# Minibinder variants against an Fe2OG dioxygenase domain-containing protein

The target is an Fe2OG dioxygenase domain-containing protein from Pentapetalae, possibly a single domain of it.

Target sequence: MAEPLIPTVDLSPFTKNDEDGKKKAMEVITKACSEYGFFQIVNHGVPINLLQRALDLSKVFFEYPSDEKLKSSPASNAPLPAGYNTQPQQSPDKNEYLLMFPPGSTFNVFPQNPPDFRVLEDVFSKLTETGLLVETIVNQCLGLPPNFLKEYNHDRSWDFMVALRYFPATESENNGLTEHEDSNCISLVFQDEAGGLEVSKDGEWIPVIPAKGTLVVNISDVIQKNASNLMCFPTKLAKRI

Starting minibinder, 71 residues: EKYPLKNGNKFLIKFLKFFVPEDEELTEEELDELEDLMEEFERLVENGDDPLNSFMKYMSQFREFKYRKRQ

Here is the predicted structure of the unmutated complex.
């Protein structure tokens, strides 16, 4: 009863050319963009067992001693911070993360351990496919000029994926994303069963309850600023509680 | 250097060689904008801001720059 209703959209109409289903889904997405700046998707084309495997491999990696994890850090002269990173000591957010660019990027620094960590490249590829579909739908729902988001994001080498872990001493051992602004136009988020993701609405943080088979879609401030005819209030990715 | 830089920013030089096609010409104003963008990113990282948020802000600004360049 008291569970907040995060809008959830079934994407299967878009892969089946079900015109009535597409219309209904787009009405929900349009409203979610204007009220929340986020929504959840199911039947999105990313195998759930693949997502879970990527998360499990990431958890194994993060449990290694610091000297093992640091082997996957970016070189000191690297132009981009791909690989393993930690927060500065003075940061109020105590977390660590692996940042990855698309498969084949020469910037990537993939862990050698655990074995099979490169499964995350398959996850990246599947998330990219879903992200392109969502981008097309959101472009229409926001009333942007045809292909605006596709042209804005034409160079997909700028896509990235982050596996993120909070340190226990900072919070009650939650996983989630730190609040951010001026991010990519569209973010896809998969959280583990511990949850902790929250999204902001009207100055309040709304928890996103983990649900099997579900991805969270977040619409960035950049899209909202560029869509002057369709106003969505800025959204923030949740902090862990 | 194909793009002489006011500040001699080594990070920007590597960035330009990797992300700007060799057949594109950048104006002096575009080079100045890119140098300013890179300086802001370096400043955020040095000041101990959240590295992930700093990276996201930088990439968003660079993505906007590339979009304007193609227009």
């Amino acid at each position: 009863m008291a569970e907040p209703l995060i809008p959830t959209v079934d994407l299967s109409p878009f892969t089946k050319n079900d015109e009535d289903g597409k219309k209904k889904a787009m009405e929900v997405i349009t409203k979610a963009c204007s009220e929340y700046g986020f929504f959840q998707i199911v039947n999105h084309g990313v195998p759930i067992n693949l997502l879970q495997r990527a998360l499990d491999l990431s958890k194994v990696f993060f449990e290694y001693p610091s000297d093992e994890k640091l082997k996957s850090s970016p070189a000191s002269n690297a132009p981009l911070p791909a690989g393993y990173n930690t927060q500065p000591q003075q940061s109020p957010d105590k977390n660590e993360y692996l940042l990855m660019f698309p498969p084949g990027s020469t910037f990537n620094v993939f862990p050698q351990n655990p074995p099979d960590f490169r499964v995350l490249e398959d996850v990246f590829s599947k998330l990219t496919e879903t992200g392109l579909l969502v981008e097309t739908i959101v472009n229409q729902c926001l009333g942007l000029p045809p292909n605006f988001l596709k042209e804005y994001n034409h160079d997909r080498s700028w896509d990235f994926m982050v596996a993120l872990r909070y340190f226990p001493a900072t919070e009650s051992e939650n996983n989630g994303l730190t609040e951010h602004e001026d991010s990519n136009c569209i973010s896809l988020v998969f959280q583990d069963e511990a949850g902790g993701l929250e999204v902001s609405k009207d100055g309040e943080w709304i928890p996103v309850i983990p649900a099997k088979g579900t991805l969270v879609v977040n619409i960035s401030d950049v899209i909202q600023k560029n869509a002057s005819n369709l106003m969505c209030f800025p959204t923030k990715l949740a902090k862990r509680i | 250097e194909k793009y002489p830089l006011k500040n001699g920013n080594k990070f920007l030089i590597k960035f330009l060689k990797f992300f700007v096609p060799e057949d594109e010409e950048l104006t002096e104003e575009e080079l100045d904008e890119l140098e300013d963008l890179m300086e802001e990113f370096e400043r955020l990282v040095e000041n101990g801001d959240d590295p992930l948020n700093s990276f996201m802000k930088y990439m968003s600004q660079f993505r906007e720059f590339k979009y304007r360049k193609r227009q």

The target site includes a loop from Ser76 to Pro81, strand residues such as Tyr97, Leu99 and Phe160, a loop carrying Phe107, and helical residues including Glu151, His154 and Trp158.

All structures and outcomes here are computational predictions, untested by experiment. Each variant is made from the incumbent, the best design so far, and compared with it. The first incumbent is the starting design, which has no reliable placement on the target.

## 1. R63A

The thing to know about R63A is that it leaves the predicted interaction about where it was. Shortening this helix 3 arginine removes a positive charge, and the alanine only grazes the target's Tyr152. The starting design remains the incumbent.

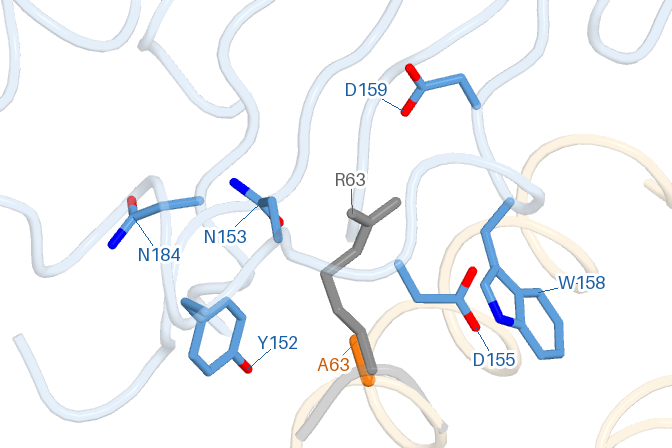
R63A, with the old side chain gray, the new one orange, and target residues including Tyr152, Trp158 and Asp159 blue. Dashes in these pictures mark polar contacts in a single prediction; only those that persist from model to model count as bonds in the text.

## 2. F15Y

The F15Y change seems to do nothing for predicted binding. It adds a hydroxyl to a ring in helix 1, but neither version settles convincingly on the target, so there are no contacts to compare. The mutation is dropped.

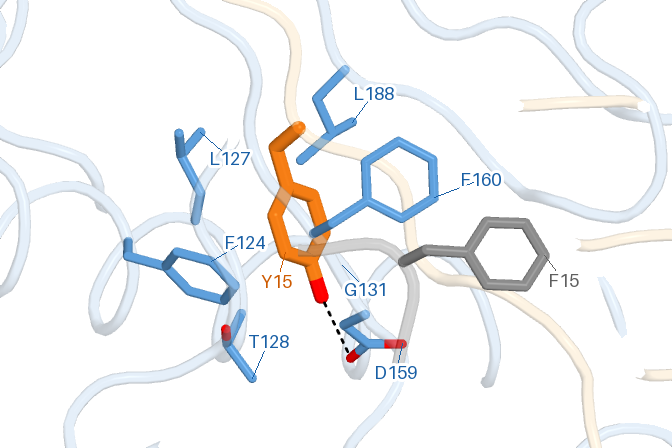
F15Y, with the old binder laid onto the new pose, near target Phe124, Leu127 and Phe160.

## 3. G48L

Once G48L is introduced, the binder is predicted to be neither tighter nor weaker. A flexible loop glycine gives way to a bulky hydrophobic residue, and the placement stays uncertain. The binder keeps Gly48.

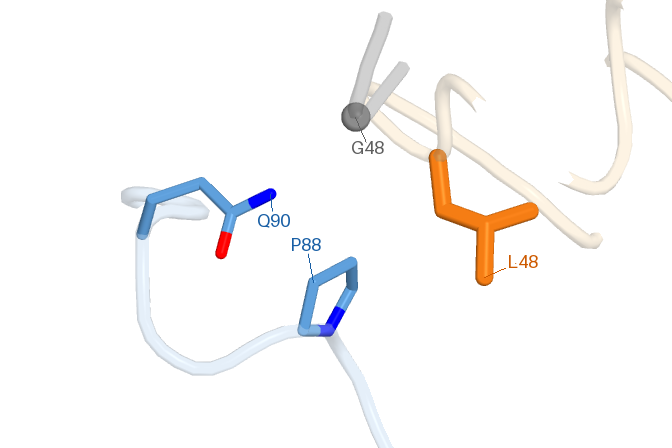
G48L with target Pro88 and Gln90.

## 4. E64Q

The main point about E64Q is that it leaves the modelled interaction much the same. Glutamine removes a negative charge from helix 3 and merely brushes the target's Tyr152 and Asn184. The incumbent is unchanged.

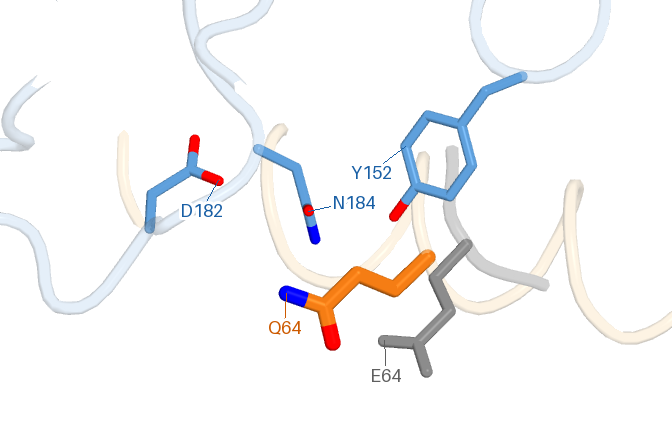
E64Q with target Tyr152, Asp182 and Asn184.

## 5. F11K

The F11K change seems to help predicted binding greatly. With phenylalanine at this helix 1 position, the binder has no dependable pose. Lysine hydrogen-bonds to the backbone of the target's Ser76 and lies against Asn77, Ala78 and Pro79 in the same loop.

A flexible chain ending in a hydrogen-bond donor plausibly suits this loop, whose backbone a phenyl ring cannot engage in the same way. The F11K variant becomes the incumbent.

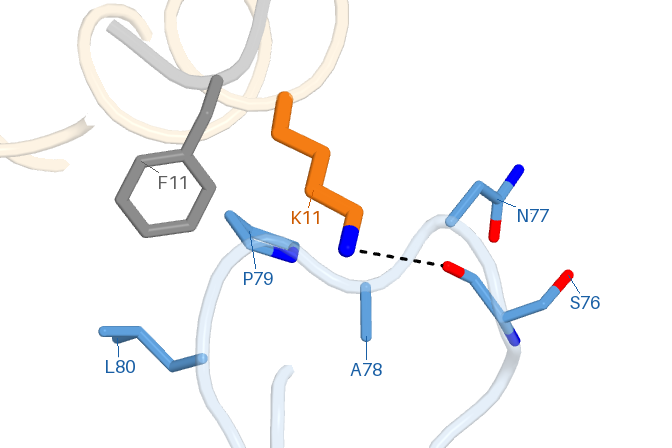
F11K with the target loop from Ser76 to Leu80.

## 6. F62D

Once F62D is introduced, the design becomes a far weaker binder in the prediction. The binder's Phe62, in helix 3, rests against the target's Trp158, whereas the aspartate variant cannot be placed reliably. A short, charged side chain is probably a poor substitute for a ring against tryptophan's broad nonpolar face. Phenylalanine stays.

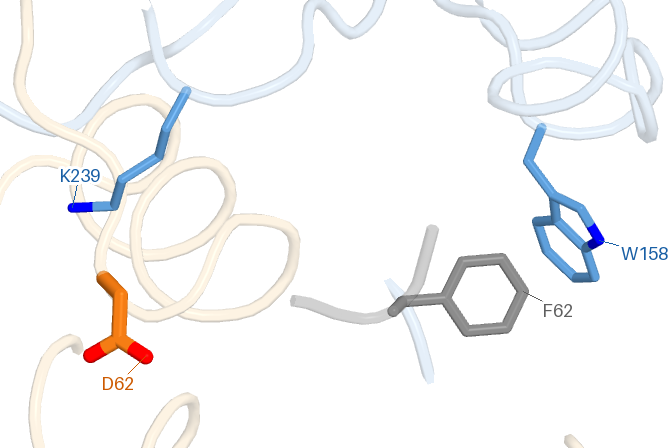
F62D laid onto the earlier design's pose, with target Trp158 and Lys239.

## 7. R70Y

What matters about R70Y is that it weakens the predicted interaction. Near the end of helix 3, the binder's Arg70 forms a salt bridge with the target's Glu151 and leans on its His154. Tyrosine holds neither contact, perhaps because its rigid, uncharged ring cannot follow the arginine's path. The mutation is not kept.

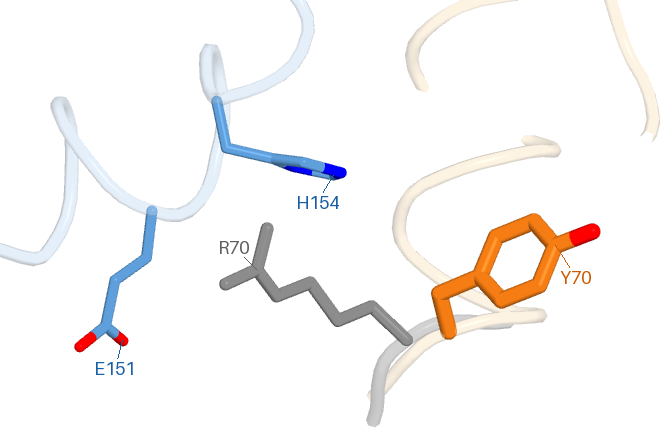
R70Y with target Glu151 and His154.

## 8. L52K

The L52K change seems to hurt modelled binding severely. The binder's Leu52, early in helix 3, nestles against the target's Tyr97, Val162 and Leu164. With lysine, a trustworthy pose disappears, likely because of the cost of burying a charge among these hydrophobic side chains. The incumbent keeps its leucine.

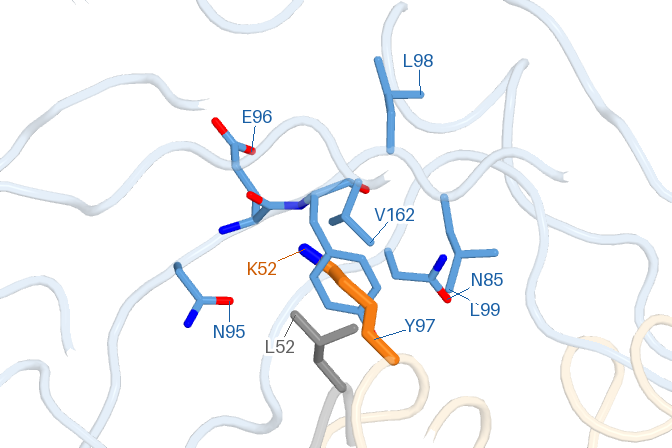
L52K laid onto the earlier design's pose, with target Tyr97, Leu99 and Val162.

## 9. K14Q

With K14Q in place, expected binding is neither tighter nor weaker. The binder's Lys14, in helix 1, sits against the target's Pro79, while glutamine only skims that loop from Asn77 to Pro79.

Elsewhere, binder Asn53 loses its packing with target His180, and binder Ser60 its hydrogen bond to target Lys236. These contacts appear dispensable, but the variant offers no advantage and is set aside.

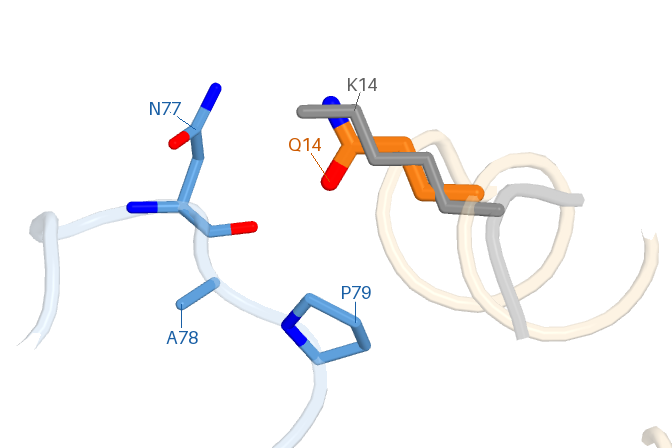
K14Q with target Asn77, Ala78 and Pro79.

## 10. D49K

The thing to note about D49K is that predicted binding stays about level. This loop residue hydrogen-bonds to the target's Ser91 through its own backbone both before and after, which may be why a charge reversal is tolerated. The binder's Ser60 and Arg63 lose contacts with the target's Lys236 at no evident cost. The incumbent stands.

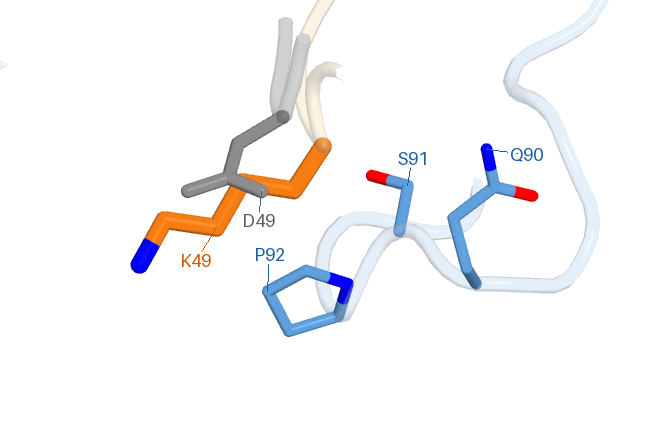
D49K with target Gln90, Ser91 and Pro92.

## 11. D49S and R70N

Together, the D49S and R70N changes seem to make no real difference to computed binding. Serine preserves the loop's backbone hydrogen bond to target Ser91. Asparagine gives up the salt bridge to target Glu151 but still meets target His154, and binder Phe62 loses its packing with target Trp158.

Set beside R70Y, this suggests that the histidine contact matters more than the salt bridge, although the paired mutations could mask each other. Neither is carried forward.

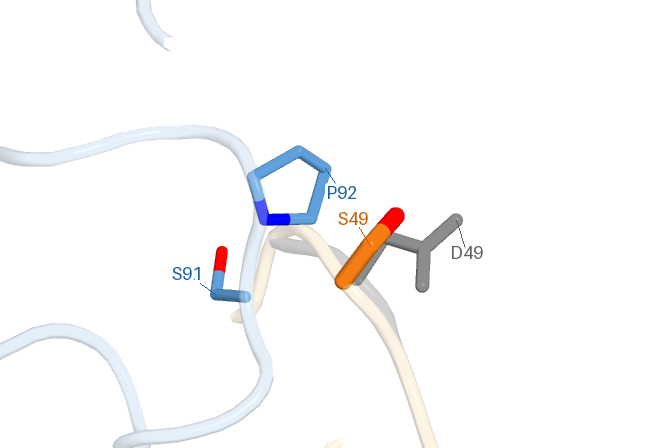
D49S with target Ser91 and Pro92.

## 12. F15P

Once F15P is introduced, the binder is predicted to be weaker. In the incumbent, Phe15 lies against the target's Pro79, Leu80 and Trp158, whereas proline makes no lasting contact. Binder Lys11 also slips off target Ala78 and Pro79, and binder Phe41 off target Pro81, though binder Asp50 gains packing with target Gln87.

Proline lacks the backbone NH that a helix uses, so it may distort helix 1 as well as removing the ring. It is not retained.

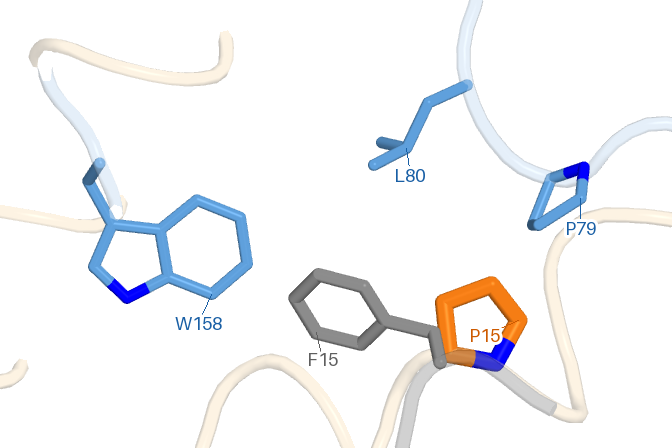
F15P with target Pro79, Leu80 and Trp158.

## 13. N47W and R63K

The point about N47W with R63K is that the pair leaves the predicted interaction essentially alone. In helix 2, the binder's Asn47 hardly reaches target Gln90, and tryptophan finds no stable partner.

The binder's Arg63 hydrogen-bonds to target Asn153 and the backbone of target Trp158, and sits near the like-charged target Arg156. Lysine loses those features but keeps the salt bridge to target Asp159 and lies against the target's Trp158 and Lys236. Binder Ser60 loses its hydrogen bond to that target lysine. Preserving the salt bridge may be enough here. Neither mutation is adopted.

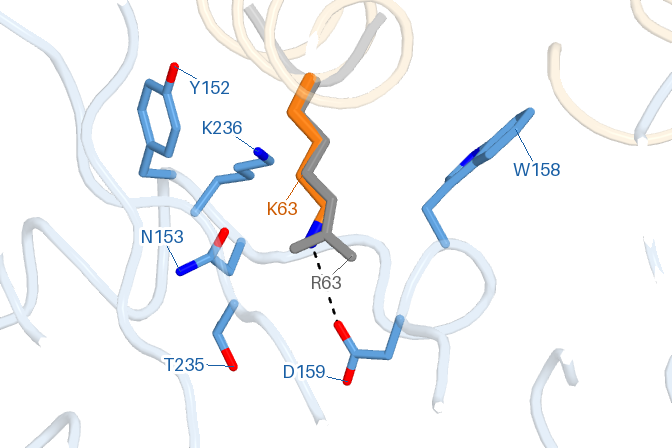
R63K with target Asn153, Trp158, Asp159 and Lys236.

## 14. F18E

The F18E change seems to help predicted binding. In helix 1, the binder's Phe18 contacts the target's Thr106, Phe107 and Trp158, and glutamate retains only the Phe107 contact. The contacts alone do not explain the gain, though a polar side chain may be more comfortable beside this partly polar loop. The new incumbent carries F11K and F18E.

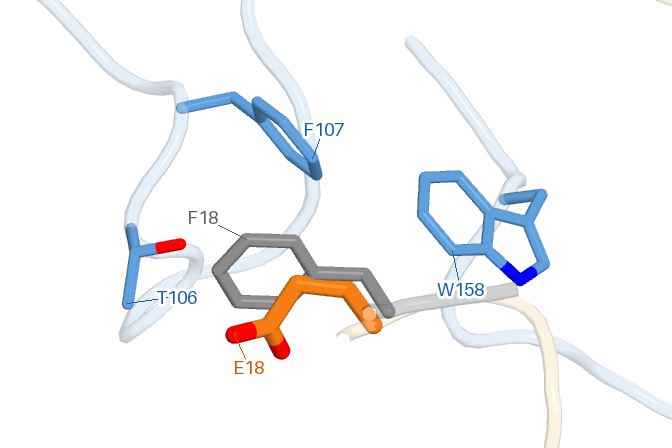
F18E with target Thr106, Phe107 and Trp158.

## 15. F15M and K66M

Once F15M and K66M are introduced, the design becomes a tighter binder in the prediction. Binder Met15 keeps the contact with target Pro79 but not the ring's contacts with target Leu80 and Trp158. In helix 3, K66M trades packing and a salt bridge with target Asp155 for packing against target Trp158.

Nearby, binder Glu18 gains a hydrogen bond to target Ser105, and binder Phe19 gains packing with target Phe101 and a backbone hydrogen bond to target Trp158. Binder Phe41 loses touch with target Pro81. Flexible methionines may let both helices settle around the tryptophan, but neither mutation can be credited alone. Both join the incumbent.

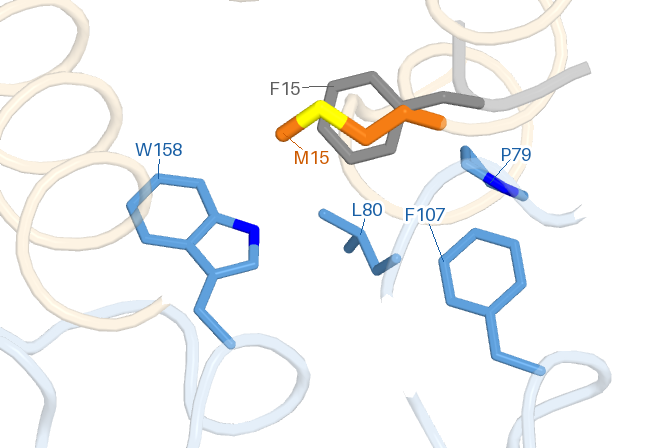
F15M with target Pro79, Leu80, Phe107 and Trp158.

## 16. F55K

The thing to know about F55K is that it sharply weakens the predicted interaction. From helix 3, the binder's Phe55 covers a hydrophobic patch formed by the target's Leu80, Pro81, Leu99, Phe101 and Phe160. Lysine reaches only the proline, and the pose shifts.

Binder Glu18 loses its packing with target Thr106, and binder Phe19 loses its packing with target Phe101 and its backbone hydrogen bond to target Trp158. The ring probably anchors the binder in a way a slender, charged chain cannot. The mutation is discarded.

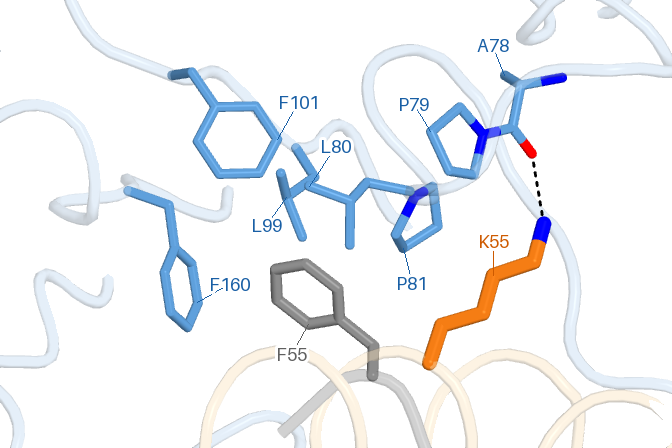
F55K with target Leu80, Pro81, Leu99, Phe101 and Phe160.

## 17. E64Q

On the current incumbent, the E64Q change again seems to do nothing for modelled binding. Glutamate lightly touches the target's Tyr152 and Asn184, and glutamine only the tyrosine, which suggests a peripheral position. Binder Leu52 loses its backbone hydrogen bond to target Tyr97 without apparent penalty. Glutamate stays.

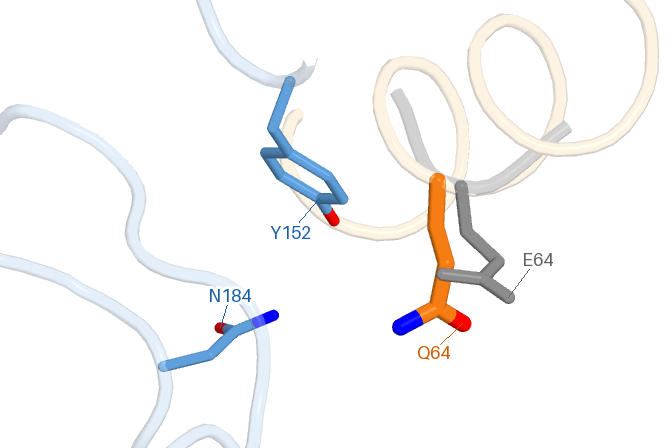
E64Q with target Tyr152 and Asn184.

## The best design

The best design overall is variant 15, carrying F11K, F15M, F18E and K66M. It is predicted to bind far better than the start, and its interface is modelled with confidence.

Final sequence: EKYPLKNGNKKLIKMLKEFVPEDEELTEEELDELEDLMEEFERLVENGDDPLNSFMKYMSQFREFMYRKRQ

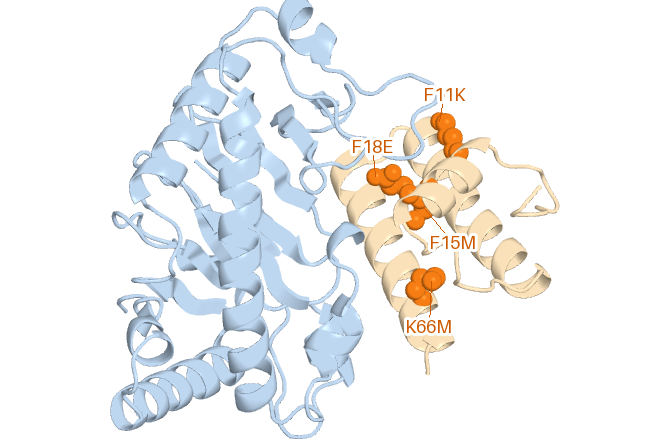
The whole final complex, with the target pale blue, the binder pale orange, and side chains that differ from the start as orange spheres.

## What this target wants from a binder

The predictions favor a hydrophobic face on binder helix 3: Leu52 against target Tyr97 and Val162, Phe55 on the patch around target Leu99 and Phe160, and Phe62 against target Trp158. The binder's Phe19, Met59 and Met66 also surround that tryptophan, though their individual contributions are untested.

Around this core, they favor more polar side chains on the binder: lysine at 11 along the target loop containing Pro79, and glutamate at 18, which ends up hydrogen-bonded to target Ser105 and Thr106. Binder position 15 appears to suit a nonpolar, helix-compatible residue, position 63 accommodates arginine or lysine opposite target Asp159, and position 70 seems to need a side chain that reaches target His154. The mutations tried at binder positions 14, 47, 49 and 64 make little difference.

The predictions disfavor proline at binder position 15, tyrosine at 70 and, most strongly, a charged residue in place of the hydrophobic anchors at 52, 55 and 62.